# Nanobody substitutions against the RNA polymerase delta subunit

The target is the HTH HARE-type domain of the probable DNA-directed RNA polymerase subunit delta from Bacillus anthracis.

Target sequence: CSMIEVVHSVLGDKRQATTFNELVQEIAQVLGLSQEQVNAKIAQFYTDLNIDGRFINLGENRWGLRSW

Starting nanobody, numbered sequentially: QVQLQESGGGLVQAGGSLRLSCTTSGRTDLLLLLSWFRQAPGEEREFVGAITISFGRTDYADSVKGRFTISRDNAKNTFYLQMNSLKTEDTAVYYCAALALISDDSYDLYEYWGQGTQVTVSS

Here is the predicted structure of the unmutated complex.
């Protein structure tokens, strides 16, 4: 399961704005990632979120789905 | 903590070029990614592009791909946005943003923002 797919699922379930740090924590938990693995992947993950049209940055490090 | 300051904004004619700078200071050793965003009045903030610190990989929004280039100074404290073939729709306040760890031993990340610099493209 990709990090982007995990985020889409998490936001779909919560249906409310969620901080980037909370999303990262949930992804690490779901995928069983170590801190080193998270650090290695997180820059690309953040970039992917910004490029992906399904996600919207609501300000103050909060993310949601555009479909809301 | 990371501090960011943009410079280089101004007025330029369509078809022209402009280079923006983002100077970083503080715990720059914790920096993972440097991004550029822009926001025109009444619009949502738009992702422009980003550069990763580890490998220097760049990614760009489709609207600017091929025209804008992000690079990093050899001194490593300054990042640039080279904007070529400018169009009037590129008019916006441009922001640099940094994604960085809060400390060496945490998953906690923080997004730091500069104050913005105005770019105006006249026809």

All structures and binding effects here are computed estimates, and none has been checked by experiment.

## Asp29Ser

The nanobody's Asp29 sits in CDR1 without any lasting contact with the target. The serine mutant ranks about level with the start, which remains the current lead. Serine finds no partner either, so the charge here probably matters little.

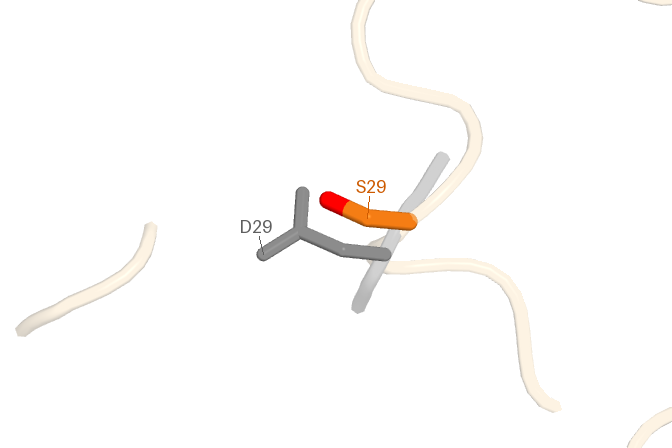
Asp29Ser, with the old side chain in gray and the new in orange; target residues, blue in other close-ups, are too distant to appear. Each close-up shows one of several predicted models, with close polar atoms joined by dashes; the discussion ignores those that don't recur across predictions.

## Asp108Gln

In CDR3, Asp108 only brushes the target's Asn21 and Gln25. Glutamine is predicted to be harmless but no better, and is not kept. It forms a hydrogen bond to Asn21, which may do little more than replace a bond to water.

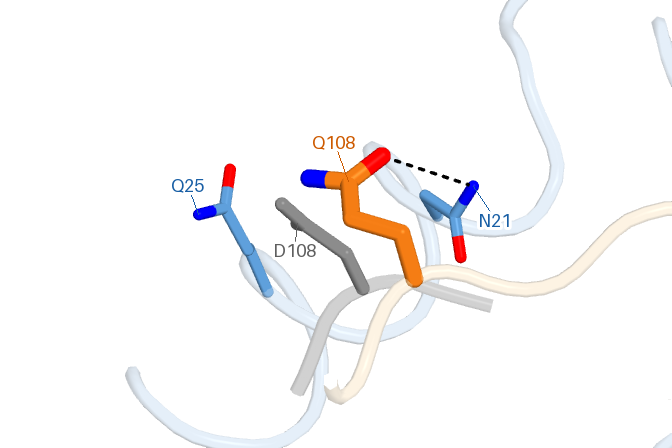
Asp108Gln beside the target's Asn21 and Gln25.

## Arg57Ser

Arg57 in CDR2 hydrogen-bonds to the target's Gln44. Shortening it to serine leaves the ranking essentially unchanged, and arginine stays. Ser57 makes no stable contact, suggesting that the lost bond contributes little.

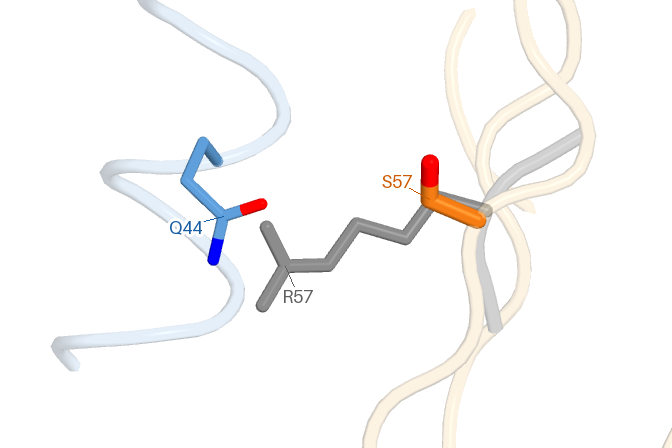
Arg57Ser with the target's Gln44.

## Leu109Phe

Leu109 in CDR3 rests against the target's Phe20 and Ile42, while its backbone hydrogen-bonds to Asn21. Phenylalanine comes out ahead in the prediction, and this mutant becomes the current lead. The partners are unchanged, so the contacts alone do not explain the gain, though the ring may cover them better.

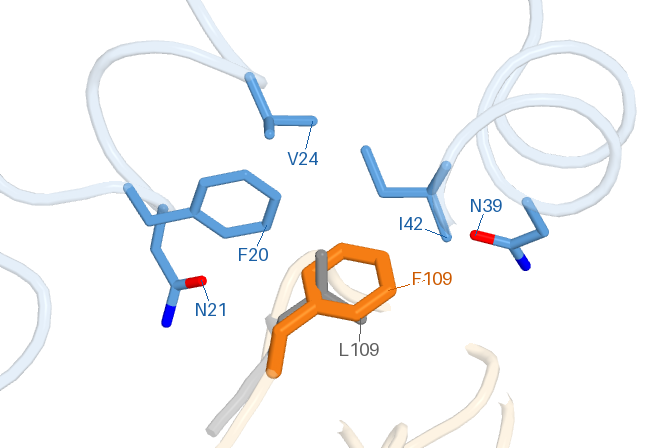
Leu109Phe among target residues including Phe20, Asn21 and Ile42.

## Ala50Glu

Ala50 in CDR2 makes glancing contact with the target's Thr47. Glutamate brings a large predicted loss and is dropped. The mutant has no reliably modelled binding position, plausibly because a long, charged side chain cannot fit or stay hydrated where a methyl group sat.

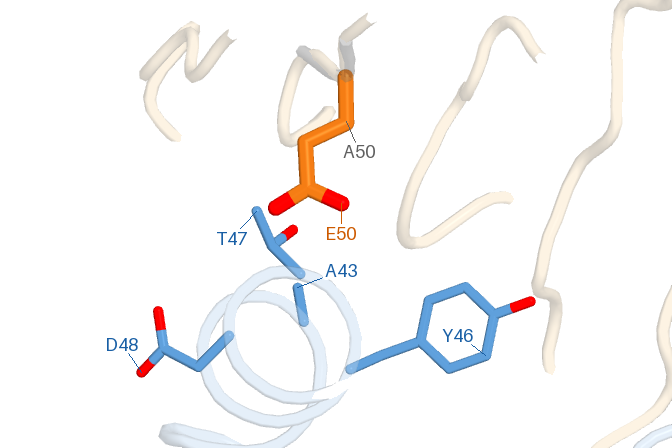
Ala50Glu overlaid on the earlier design's pose, near the target's Ala43, Tyr46, Thr47 and Asp48.

## Phe109Thr

The lead's Phe109 covers the target's Phe20 and Ile42 and bonds to Asn21 through its backbone. The threonine mutant ranks higher and takes over as the current lead.

Thr109 gives up that hydrophobic packing but keeps the backbone bond and adds a side-chain hydrogen bond to Asn21. The nanobody's Asp108 now lies against Asn21 too, and its Glu111 bonds to the target's Asn57. A small hydroxyl-bearing residue may let the loop settle well enough to outweigh the lost packing.

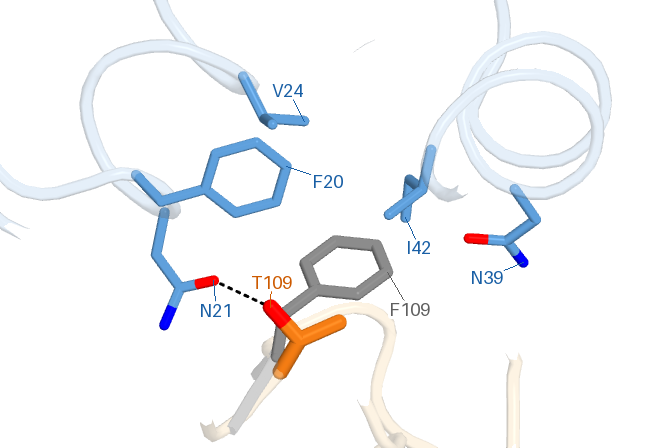
Phe109Thr with nearby target residues, including Phe20, Asn21 and Ile42.

## Leu99Gly

Leu99 in CDR3 nestles against the aromatic rings of the target's Phe20 and Tyr46. Glycine underperforms badly in silico, so leucine stays. No dependable complex emerges, probably because removing the side chain leaves a hydrophobic gap and loosens the loop.

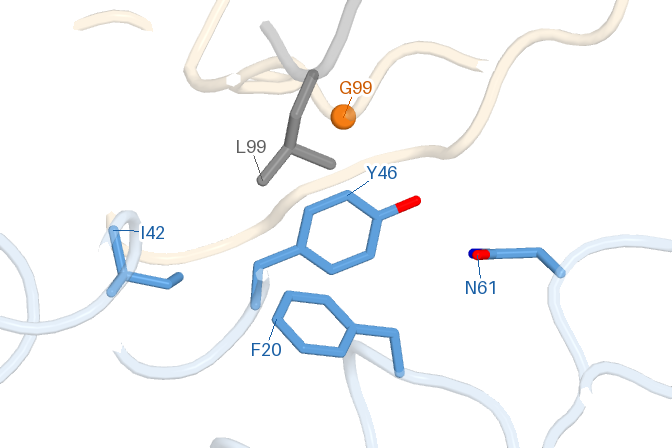
Leu99Gly facing the target's Phe20, Ile42, Tyr46 and Asn61.

## Leu99Phe

Here an aromatic ring replaces the same leucine beside the target's Phe20 and Tyr46. The mutant ranks far lower than the current lead. Phe99 retains both partners and even reaches the target's Ile42, so lost contacts are not the explanation. A rigid, flat ring may simply fit less comfortably than leucine.

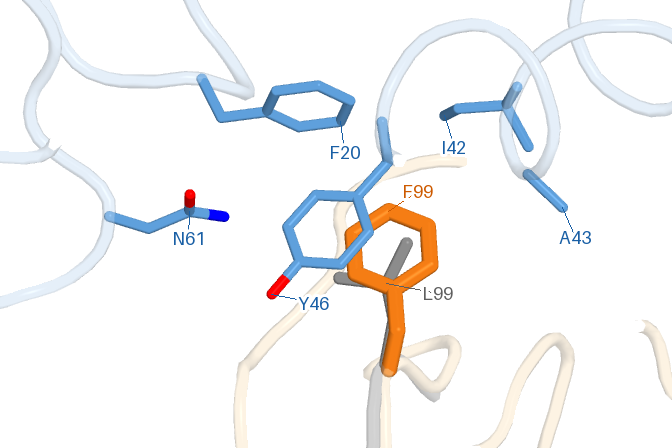
Leu99Phe amid the target's Phe20, Ile42, Ala43, Tyr46 and Asn61.

## Thr52Gln and Thr109Pro

Thr52 in CDR2 grazes the target's Ala43, while Thr109 holds the target's Asn21 through both backbone and side chain. Together, the substitutions come out behind in the prediction, leaving the lead unchanged.

Gln52 presses against Ala43 and bonds to the target's Gln44, which loses its bonds to the nanobody's Arg57 and Asp59. Pro109 touches the target's Phe20 and Ile42 but no longer bonds to Asn21, and the nanobody's Glu111 leaves the target's Asn61. Proline has neither a backbone NH nor a hydroxyl, making it a plausible cause, but this pair alone cannot assign blame.

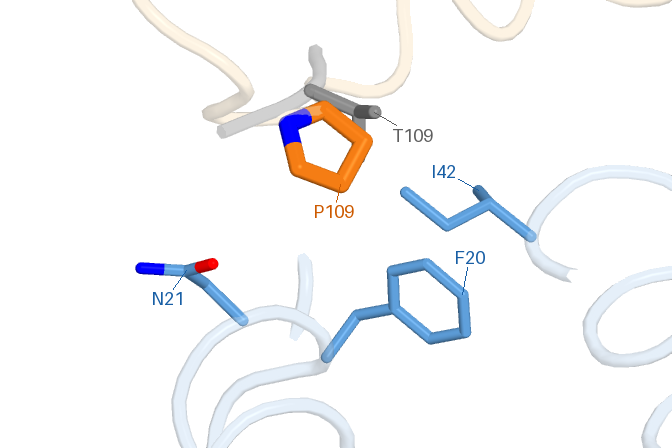
Thr109Pro beside the target's Phe20, Asn21 and Ile42.

## Thr109Trp

Tryptophan replaces the threonine that hydrogen-bonds to the target's Asn21. This is predicted to be very harmful, and threonine stays. Trp109 keeps the backbone bond and reaches the target's Val24, Val38 and Ile42, but the side-chain bond disappears. The nanobody's Asp108 and Glu111 also lose their contacts with the target's Asn21 and Asn57, respectively. The added hydrophobic surface apparently cannot repay that disruption.

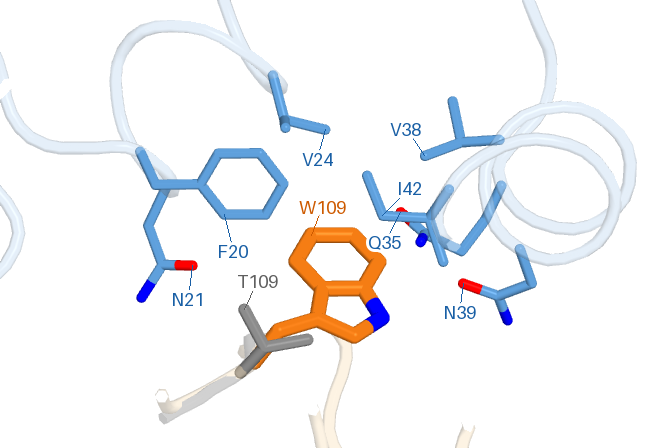
Thr109Trp with target residues including Asn21, Val24, Val38 and Ile42.

## Leu99Val

Leu99, which contacts the target's Phe20 and Tyr46, is shortened by a carbon. The result is a steep predicted loss, so valine is rejected. Val99 touches only Tyr46, although the nanobody's Leu32 and Tyr107 pick up the target's Ile42 and Val38, respectively. Valine is probably too short to span both rings.

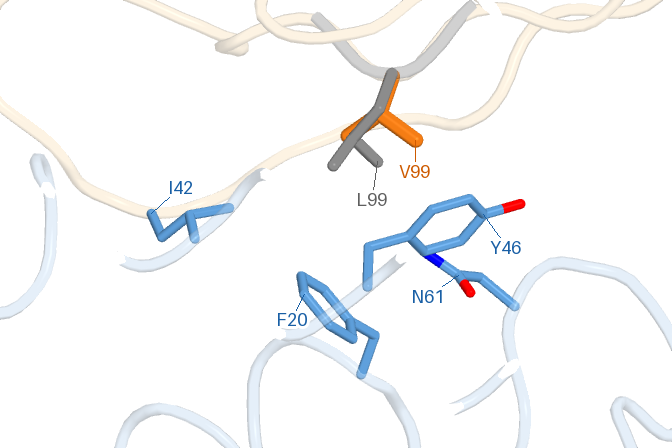
Leu99Val near the target's Phe20, Ile42, Tyr46 and Asn61.

## Tyr107Thr and Thr109Leu

In the lead's CDR3, Tyr107 lies along the target's Gln35 and Asn39, and Thr109 bonds to the target's Asn21. The double mutant falls far behind in the prediction and is set aside.

Thr107 reaches only Gln35. Leu109 returns to the target's Phe20 and Ile42, holding Asn21 by the backbone alone, and the nanobody's Glu111 loses the target's Asn61. Leucine has already ranked below other choices at 109, so it probably contributes, while the cost of removing the tyrosine is unresolved.

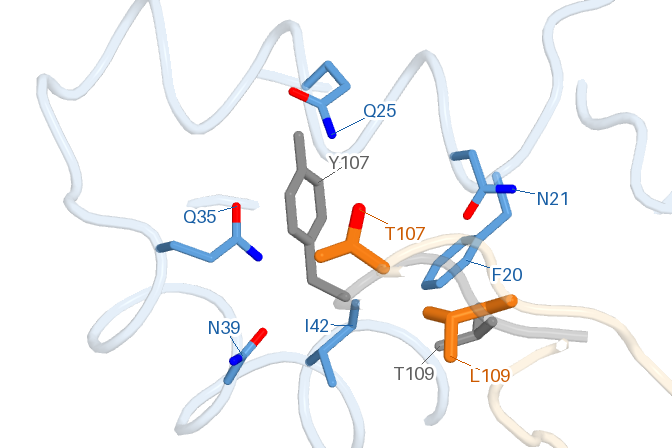
Tyr107Thr and Thr109Leu with target residues including Phe20, Asn21, Gln35, Asn39 and Ile42.

## Leu99Tyr

Tyrosine takes the place of Leu99 against the target's Phe20 and Tyr46. It ranks much lower, and the lead keeps leucine. The complex cannot be placed with confidence. Tyrosine likely shares phenylalanine's shape problem while also pushing a hydroxyl into a largely nonpolar spot.

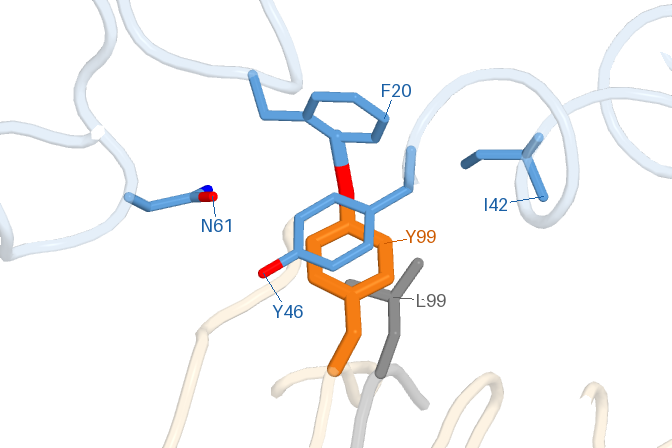
Leu99Tyr alongside the target's Phe20, Ile42, Tyr46 and Asn61.

## Thr52Gln

Thr52, in light contact with the target's Ala43, now changes on its own. Glutamine gives a predicted gain and joins the current lead.

Gln52 rests on Ala43 and hydrogen-bonds to the target's Gln44, probably thanks to its longer reach. The nanobody's Asp59 loses its bond to Gln44, while its Glu111 gains one to the backbone of the target's Asn61. Since glutamine helps alone, the earlier paired loss points to Thr109Pro.

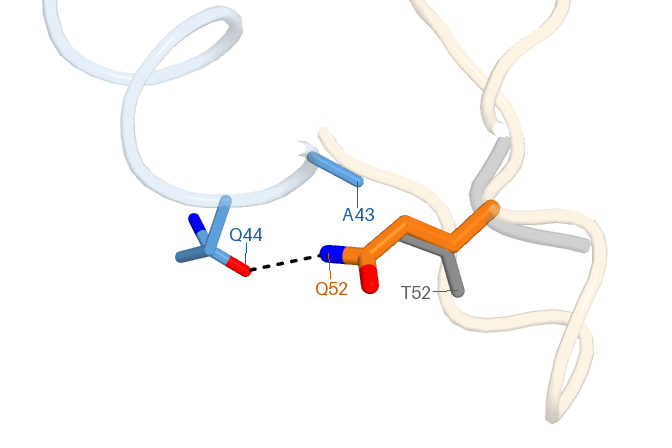
Thr52Gln next to the target's Ala43 and Gln44.

## Leu32Ile and Leu101Tyr

Leu32 in CDR1 skims the target's Ile42 and Ala43, and Leu101 in CDR3 has no consistent target partner. This mutant outperforms the current lead in silico, and both substitutions are carried forward.

Ile32 sits more firmly against Ile42 and Ala43, and Tyr101 hydrogen-bonds to the target's Asn39. Relative to the previous lead, the nanobody's Leu99 regains contact with the target's Phe20, while its Glu111 loses the bond to the target's Asn61 backbone. Closer nonpolar packing, the new bond or both could explain the gain, as neither substitution is tested alone.

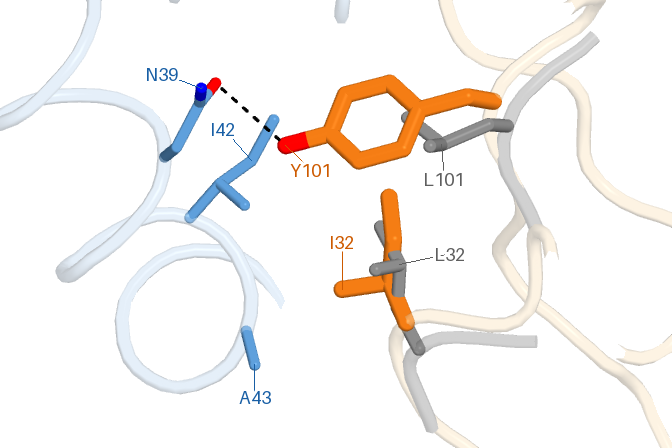
Leu32Ile and Leu101Tyr with the target's Asn39, Ile42 and Ala43.

## Leu30Gly

Leu30 in CDR1 makes no sustained contact with the target. Glycine is predicted to be strongly harmful and is not adopted. It makes no contact either, and the nanobody's Glu111 slips off the target's Asn61. That hardly explains so large a loss. Leucine may support the shape of CDR1, which flexible glycine would loosen.

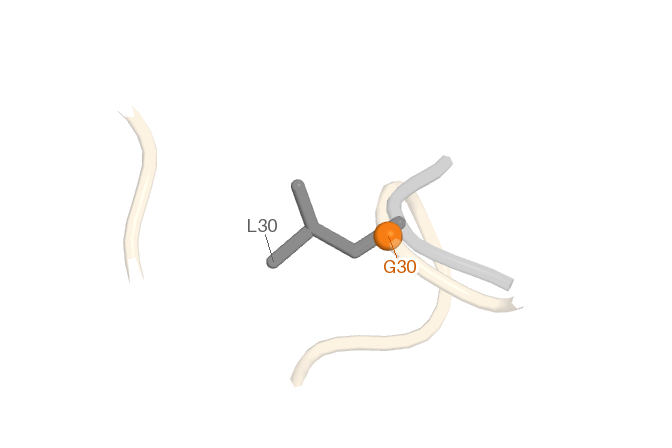
Leu30Gly, with no target residue near enough to be drawn.

## Thr109Asn

An amide side chain replaces that of Thr109, the hydrogen-bonding partner of the target's Asn21. The mutant ranks far below the current lead. The nanobody shifts on the target, and Asn109 loses Asn21 and merely brushes the target's Gln44. The nanobody's Arg57 no longer bonds to Gln44, and its Glu111 leaves the target's Asn61. Polarity alone seems insufficient without threonine's compact geometry.

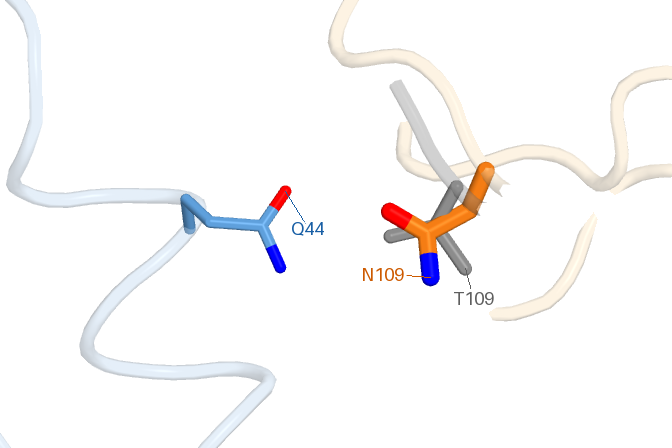
Thr109Asn near the target's Gln44, with the earlier nanobody superimposed on the mutant's pose.

## What this target wants from a binder

The best design overall carries Leu32Ile, Thr52Gln, Leu101Tyr and Leu109Thr. It ranks far higher than the start, with a confidently predicted interface.

Final sequence: QVQLQESGGGLVQAGGSLRLSCTTSGRTDLLILLSWFRQAPGEEREFVGAIQISFGRTDYADSVKGRFTISRDNAKNTFYLQMNSLKTEDTAVYYCAALAYISDDSYDTYEYWGQGTQVTVSS

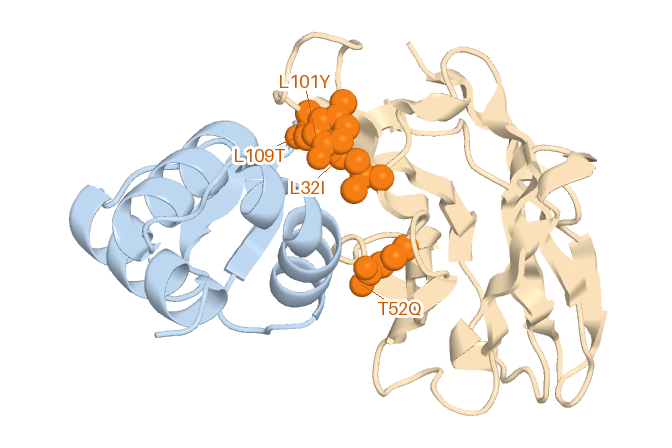
The final complex, with the target in pale blue, the nanobody in pale orange and side chains that differ from the start as orange spheres.

The predictions favor a closely fitted hydrophobic center on this mostly helical surface. The nanobody's Leu99 suits the target's Phe20 and Tyr46 far better than the smaller or aromatic replacements tried, while its Ile32 and Leu33 cover the target's Ile42, Ala43 and Tyr46. Framework residues Phe37 and Phe47 meet the target around Asn50, and framework Glu44 forms a salt bridge with the target's Arg66, although these positions are never varied.

Around that center, the predictions prefer hydrogen-bonding side chains with suitable reach: Thr109 for the target's Asn21, Gln52 for its Gln44 and possibly Tyr101 for its Asn39. Not every bond matters, as the neutral substitutions at nanobody positions 57 and 108 suggest. The models argue against glutamate at 50, glycine at 30, and tryptophan, asparagine or proline at 109.